# Antibody variants against a Shewanella YqcC-like protein

The target is a YqcC-like domain-containing protein from Shewanella.

Target sequence: MPYIQTVQLLESLEQQLKINHLWSIQSPSDAELASVAPFACDTLRFEQWLQFIFIPKMSMLIQTQSPLPSKISLAPMAEHVWGNRTELAELTKLLAVLDNLLTGQ

Starting antibody Fv, with VH and VL each numbered sequentially: VH: QVQLVQSGAEVKKPGASVKVSCKASGYTSTSNATNWMRQAPGQGLEWMGWIFSRTRLIKYADKFQGRVTFTLDTSISTAYMELSRLRSDDTAVYYCARFNFDLGDALAYWGQGTLVTVSS VL: DVVMTQSPLSLPVTLGQPASISCRSSQSLVFSDGDNGLHWYLQKPGQSPQLLIYKASDRASGVPDRFSGSGSGTDFTLKISRVEAEDVGVYYCMQAYDLPLTFGQGTKLEIK

Here is the predicted structure of the unmutated complex.
Amino acid sequence: MPYIQTVQLLESLEQQLKINHLWSIQSPSDAELASVAPFACDTLRFEQWLQFIFIPKMSMLIQTQSPLPSKISLAPMAEHVWGNRTELAELTKLLAVLDNLLTGQ
Amino acid sequence: QVQLVQSGAEVKKPGASVKVSCKASGYTSTSNATNWMRQAPGQGLEWMGWIFSRTRLIKYADKFQGRVTFTLDTSISTAYMELSRLRSDDTAVYYCARFNFDLGDALAYWGQGTLVTVSS
Amino acid sequence: DVVMTQSPLSLPVTLGQPASISCRSSQSLVFSDGDNGLHWYLQKPGQSPQLLIYKASDRASGVPDRFSGSGSGTDFTLKISRVEAEDVGVYYCMQAYDLPLTFGQGTKLEIK
Repeated sequence: MPYIQTVQLLESLEQQLKINHLWSIQSPSDAELASVAPFACDTLRFEQWLQFIFIPKMSMLIQTQSPLPSKISLAPMAEHVWGNRTELAELTKLLAVLDNLLTGQ
Repeated sequence: QVQLVQSGAEVKKPGASVKVSCKASGYTSTSNATNWMRQAPGQGLEWMGWIFSRTRLIKYADKFQGRVTFTLDTSISTAYMELSRLRSDDTAVYYCARFNFDLGDALAYWGQGTLVTVSS
Repeated sequence: DVVMTQSPLSLPVTLGQPASISCRSSQSLVFSDGDNGLHWYLQKPGQSPQLLIYKASDRASGVPDRFSGSGSGTDFTLKISRVEAEDVGVYYCMQAYDLPLTFGQGTKLEIK
């Protein structure tokens, strides 16, 4: 399991979200966080899903040395929601690296 | 390049605690985790755990769970390791080290070491 | 825990001669991209460890080309083509494939 590389990528993901002003101080409601839609796309912006669902879930899996997900498509979703925003290119590249790391395990 | 400078040697009694500091300078964005290792006299290296500076994600090796605490003071770029209920077999040189992510998961940067002696 | 076993544990070598150190892991250290989570360190007398080889075969910056690493999976080798006086110390392999991070017992290289 590529735990170390994954934690380093989560650290970089948090930094990139903050630098690009996509990191929220306020948490979404419990109802919004409980969405069953892919990426909680009916209740959350993609960056909120990354901040409040994905990062915490991945951090917990690493903390407990649990299996990491092997079916993940962060980069296609990032290209869908941020594709015309060239200032987010580094963030999108980071998500592609994370996809490749986790899918290739 | 990254430099890691540790606090000075310490002599402790059994049952006491010790807190070792590790100050980083010359920081790069690819070096966000502080690892702690120890080396008893004449013995090999033993990983104690890590702390990531941004998320503060912490992992303790099972052997030290419940006795060790890692903390950070980001305002002075310093990581701390505190080991409690010291025993004579905790006598060792304690090292901090950091990954260089461009080198995979290799520990590329090491502090100079801190000798902790536990004796009656 | 992944167990790392080094051999020999003591390695007396004549100056200018080659040296070889073996490291074996209790499980495969190869990631899906083909990289190995296996690294080699040298601890010179009185010093902290320093990185020599990362990902089984890549030399760290400033490491002389007489040092080479090879192997994959569970069996790894560090070679020194011509031992110099400055090479004296204890050599460790370390795995970073799984947690906890674990080291071999060390190989003490001495000039005889």

All structures and outcomes here are computed predictions, and none has been checked by experiment.

## Round 1

Do VH F52W and VH S53T raise predicted binding over the starting design?

They do, by a large margin. In CDR-H2, VH F52 rests against target V7 and E11, and the larger tryptophan extends that contact to I4 and Q8 along the same helix. VH residue 53 only grazes target E11 as either serine or threonine, while VH D105 gains a hydrogen bond to target Q5. Broader coverage of the helix is a likely explanation, though this round cannot separate the mutations. The variant becomes the template, the best design so far and the base for further mutations.

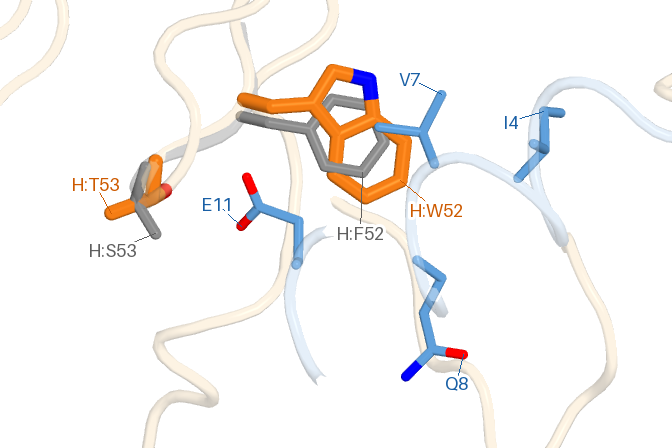
VH F52W and S53T beside target I4, V7, Q8 and E11, with old side chains in gray, new ones in orange and target residues in blue. These views use one predicted model apiece and draw its polar contacts as dashes; the text goes by what most predictions agree on, which may be fewer bonds.

## Round 2

How does a variant with VH I58H, VH F99L and VL S32H compare with the template?

Its predicted affinity falls far short. VH F99 in CDR-H3 sits against target I4, which the leucine hardly reaches, and VH W52 loses its I4 contact too. VL H32 still touches target G104 but lacks the serine's hydrogen bond to that backbone. These losses may outweigh a new hydrogen bond from VH H58 to target Q63. The template stays.

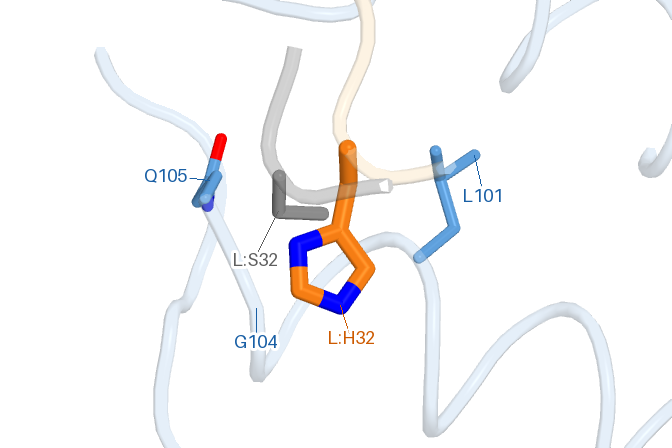
VL S32H with target L101, G104 and Q105.

## Round 3

Does VL A96N sacrifice binding strength?

No, predicted strength improves. The alanine in CDR-L3 scarcely reaches target I4, whereas the longer asparagine settles against it. Filling that space probably explains the gain, which comes even though VH D105 loses its hydrogen bond to target Q5. The mutation joins the template.

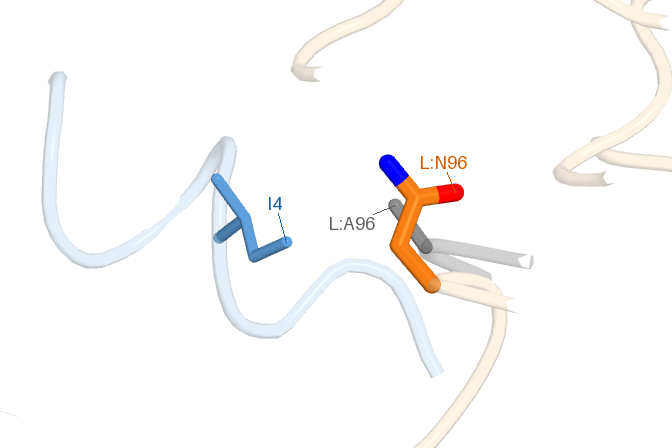
VL A96N with target I4.

## Round 4

True or false: with VH D105N, the antibody no longer binds as well as the template?

False; it is predicted to bind about as well. This CDR-H3 residue keeps its contact with target I4 and, as a neutral amide, adds a hydrogen bond to target Q8. VL F31 gains contact with target Q5, but VH R54 loses a hydrogen bond to target Q15, so the changes may cancel. The template keeps VH D105.

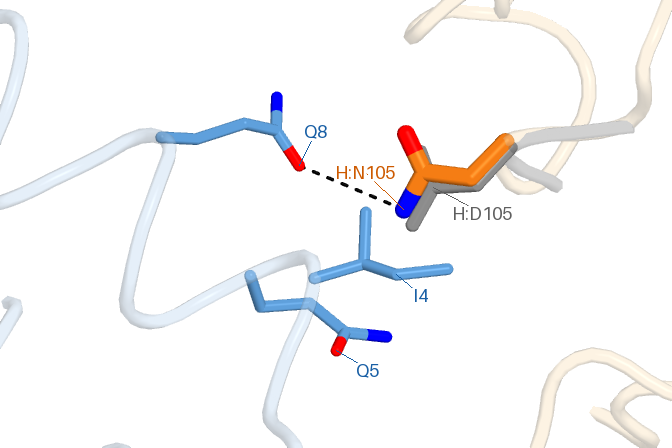
VH D105N with target I4, Q5 and Q8.

## Round 5

Does VL N96L raise binding?

It doesn't; it lowers predicted binding. Leucine lies against target I4 just as asparagine does, and VH D105 regains its hydrogen bond to target Q5, so the contacts do not explain the drop. A more hydrophobic side chain is not automatically a better neighbor for isoleucine. VL N96 stays.

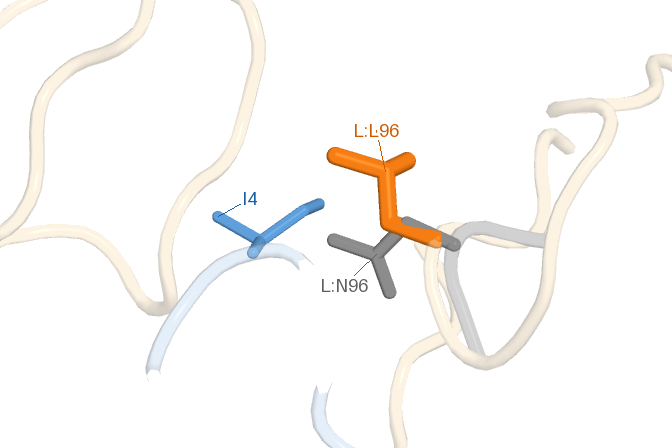
VL N96L with target I4.

## Round 6

How does the VL F31W variant compare with the template in affinity?

It matches the template closely in the prediction. The phenylalanine in CDR-L1 skims target M1, P2 and Q5, while tryptophan makes firmer contact with M1 and P2. Elsewhere, the backbone of VH I58 loses its hydrogen bond to target Q63. That loss may offset the gain, or contact with a chain end may be worth little. The mutation is not kept.

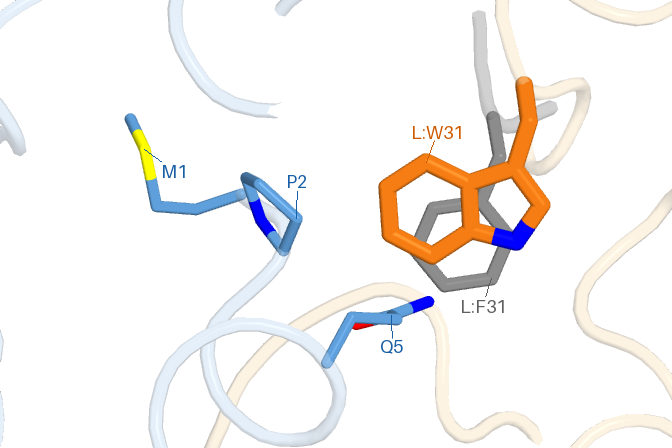
VL F31W with target M1, P2 and Q5.

## Round 7

Do VH T55R and VL D98V sacrifice binding strength?

Yes, a great deal of predicted strength is lost. VH T55 holds target E11 with hydrogen bonds from both backbone and side chain, whereas arginine finds no lasting contact. The bonds from the VH R54 backbone to target E11 and from VH K59 to target Q65 also disappear. VL residue 98 merely trades a faint touch on target Y3 for one on M1.

The VH mutation is the likelier cause: despite its complementary charge, arginine may be too long for a loop that fits closely around the glutamate. The template is unchanged.

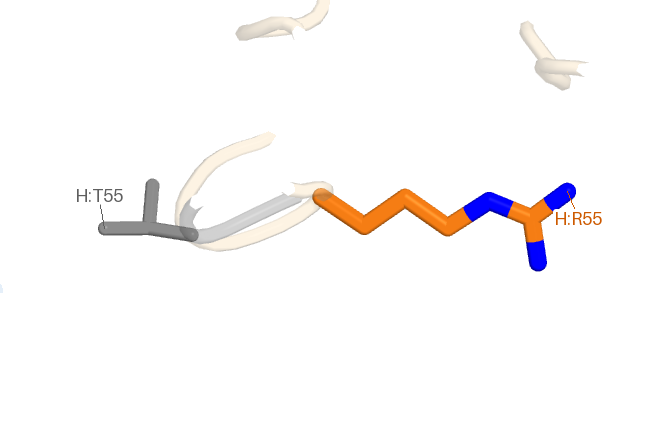
VH T55R, with the old binder laid onto the new pose and no target residue near enough to be drawn.

## Round 8

True or false: VH R54P, VH L57E and VL P100N leave the antibody binding less well than the template?

True, predicted binding is far weaker, and the variant is dropped. The antibody cannot be placed reliably on the target, so only the old contacts offer clues. VH R54 hydrogen-bonds to target Q15 and, through its backbone, to E11, and proline has no backbone NH to donate. VH L57 lies against target V7, S59 and I62, a largely nonpolar patch likely to disfavor glutamate. VL P100 only brushes target Q65 but may shape CDR-L3. Any of these mutations could contribute.

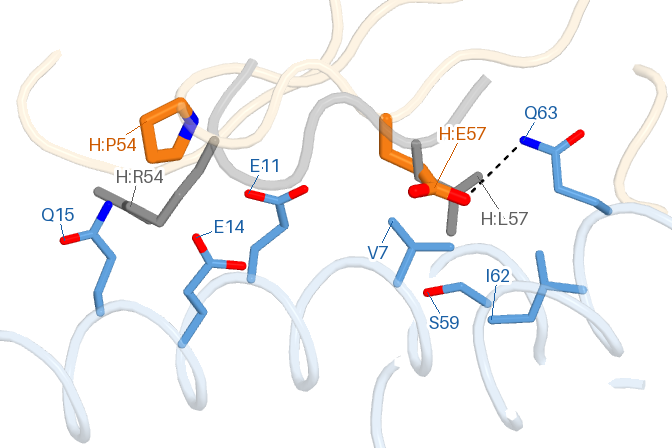
VH L57E and R54P with target V7, E11, E14, Q15, S59, I62 and Q63.

## Round 9

Do VH W52Y and VH T53R raise binding?

They don't; they lower predicted binding sharply, and no trustworthy bound arrangement emerges. Tyrosine may be unable to cover target I4, V7, Q8 and E11 as tryptophan does. Arginine could also crowd the loop where threonine sits at the fringe of target E11. Neither mutation is carried forward.

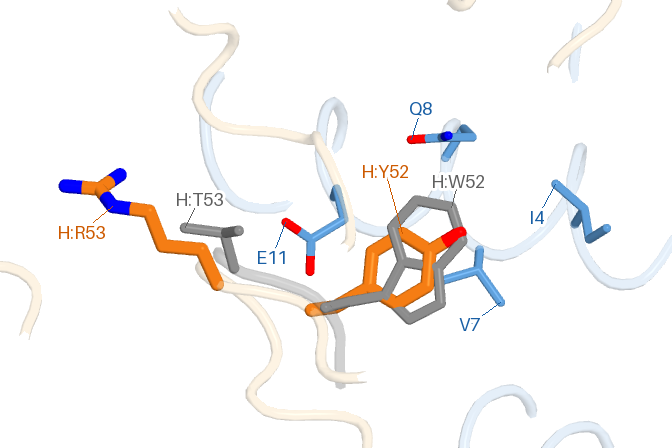
VH W52Y and T53R with target I4, V7, Q8 and E11.

## Round 10

How does VH W52F alone compare with the template?

It falls far short in predicted affinity. Phenylalanine keeps target V7 and E11 but gives up I4 and Q8, and a new contact between VL F31 and target Q5 does not compensate. Because VH T53 remains, this variant isolates the value of the tryptophan, whose double ring appears to span the helix face better. VH W52 stays.

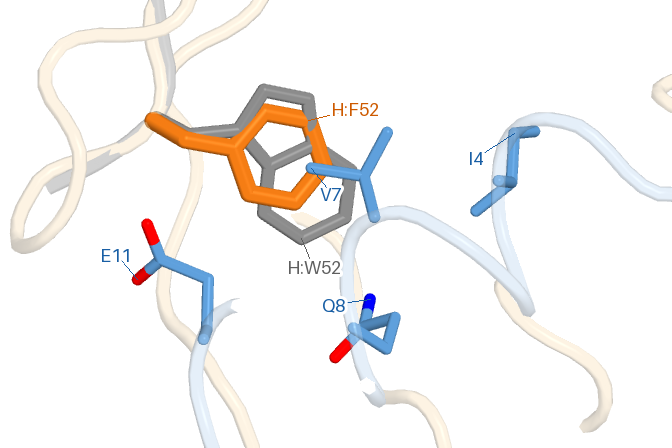
VH W52F with target I4, V7, Q8 and E11.

## Round 11

Do VH I58T, VH F101P and VH D105N sacrifice binding strength?

No, modelled strength improves. VH T58 preserves the backbone hydrogen bond to target Q63. Proline gives up most of the contact that VH F101 makes with target Q8, while VH N105 hydrogen-bonds to that glutamine and stays against target I4. VL F31 also gains contact with target Q5.

VH D105N alone is neutral in round 4, so the gain presumably needs at least one of the other mutations, perhaps through proline stiffening CDR-H3. All three enter the template.

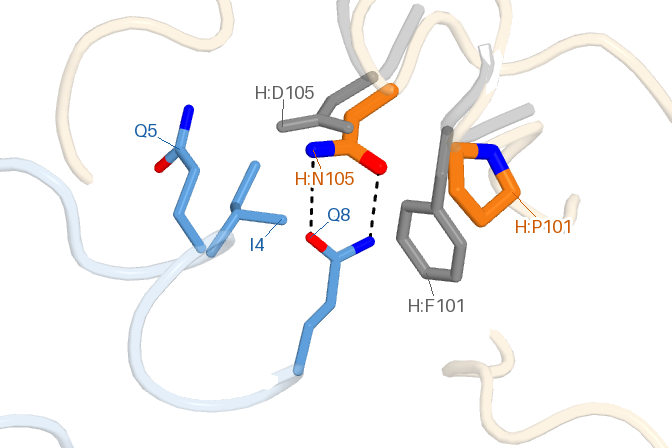
VH D105N and F101P with target I4, Q5 and Q8.

## Round 12

True or false: with VH T53N, the antibody no longer binds as well as the new template?

False; computed binding is about the same. Both small polar side chains make only glancing contact with target E11, which suggests little is at stake in this exchange. The template keeps VH T53.

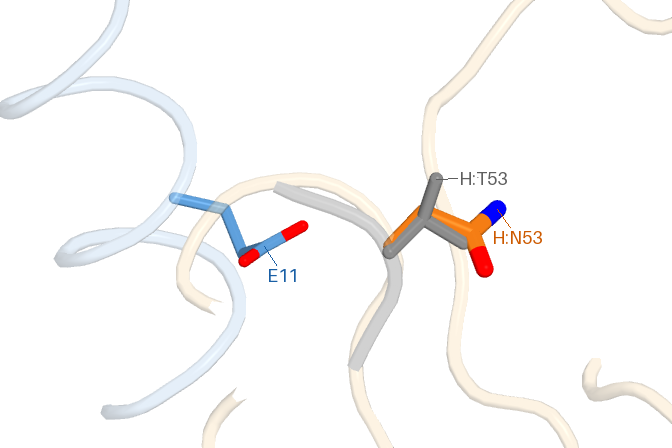
VH T53N with target E11.

## Round 13

Do VH R54N and VH L57V raise binding?

They don't; predicted binding is flat. VH N54 loses the arginine's reach to target E14 and Q15, but keeps the backbone hydrogen bond to target E11 and adds a bond to that residue's main chain. VH V57 retains target V7 and S59 while losing Q63, and VH T55 picks up target L10. The essentials seem to survive: the hold on the glutamate and a nonpolar cover over target V7. The template stays as it is.

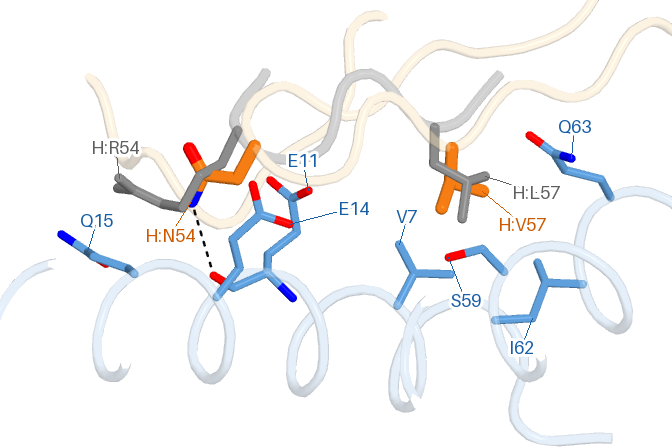
VH R54N and L57V with target V7, E11, E14, Q15, S59, I62 and Q63.

## Round 14

How does a variant with VH A108D and VL D98N compare with the template?

The two are closely matched in predicted affinity. VH residue 108 has no persistent target contact in either form, and VL residue 98 remains at the very edge of target Y3. These charge changes probably lie too far out to matter, and neither is kept.

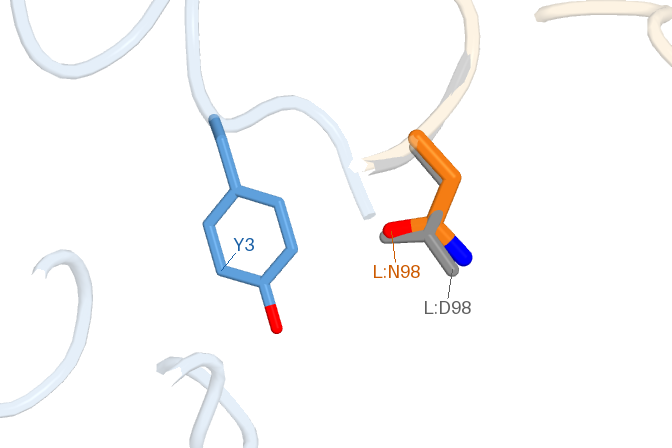
VL D98N with target Y3.

## Round 15

Do VH T55E, VH T58D and VL L99V sacrifice binding strength?

Yes, predicted strength drops. VH E55 loses the threonine's hydrogen bonds to target E11 and puts a negative charge beside it. VH R54 gains a salt bridge to that target glutamate but loses its backbone bond to it, and VH W52 loses touch with it as well.

VH D58 adds a hydrogen bond to target Q63 as VH K59 loses one, and VL V99 keeps the leucine's contacts with target Y3 and Q65. Disruption around target E11 is thus the most plausible cause, though it is not isolated. The template stands.

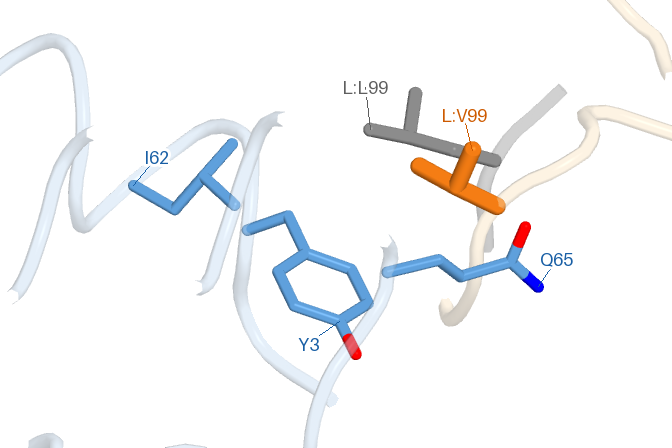
VL L99V with target Y3, I62 and Q65.

## Round 16

True or false: with VL P100Q, the antibody no longer binds as well as the template?

True, it is predicted to bind less well. Either residue only brushes target Q65, but contacts shift elsewhere. VH W50 loses target I4, VH L57 loses target S59, and VH K59 loses its bond to the target Q63 backbone. New contacts from VH S31 and VH P101 to target Q8, and from VL S32 to target G104, do not make up for this. Proline may hold CDR-L3 in a shape that seats the whole antibody, and it is retained.

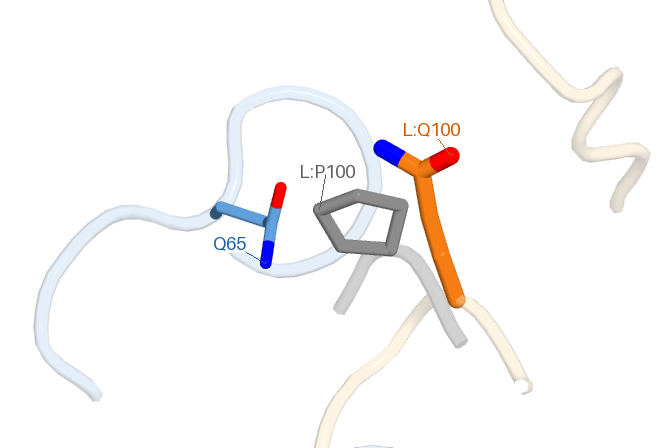
VL P100Q with target Q65.

## Which design ranks highest?

The round 11 template does, with predicted binding far above the start. It carries VH F52W, S53T, I58T, F101P and D105N, plus VL A96N.

Final sequence: VH: QVQLVQSGAEVKKPGASVKVSCKASGYTSTSNATNWMRQAPGQGLEWMGWIWTRTRLTKYADKFQGRVTFTLDTSISTAYMELSRLRSDDTAVYYCARFNPDLGNALAYWGQGTLVTVSS VL: DVVMTQSPLSLPVTLGQPASISCRSSQSLVFSDGDNGLHWYLQKPGQSPQLLIYKASDRASGVPDRFSGSGSGTDFTLKISRVEAEDVGVYYCMQNYDLPLTFGQGTKLEIK

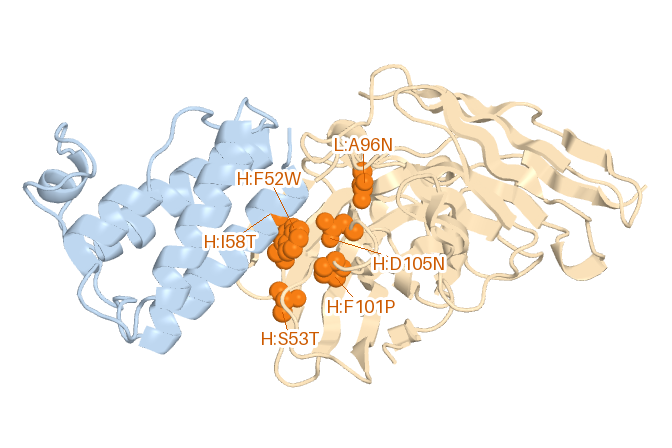
The final complex, with the target in pale blue, the antibody in pale orange and side chains that differ from the start as orange spheres.

## What does this target want from a binder?

The predictions favor broad coverage of the target helix bearing I4, V7, Q8 and E11. Tryptophan at VH 52 is the clearest preference. Target I4 is further enclosed by VH W50, VH F99, VH N105 and VL N96, with asparagine outranking both alanine and leucine at that last position.

They also favor close hydrogen bonding to target E11 from a small polar VH T55 and the backbone of VH 54, where arginine or asparagine appears acceptable. VH 57 seems to suit an aliphatic side chain over target V7 and S59. VH T58 and K59 supply hydrogen bonds around target Q63 and Q65, and VL L99 covers target Y3 and Q65.

The models disfavor phenylalanine at VH 52 and glutamine in place of VL P100. With less certainty, since these mutations come in combinations, they also argue against long charged residues at VH 55, proline at VH 54, glutamate at VH 57, leucine at VH 99, and VH Y52 paired with VH R53.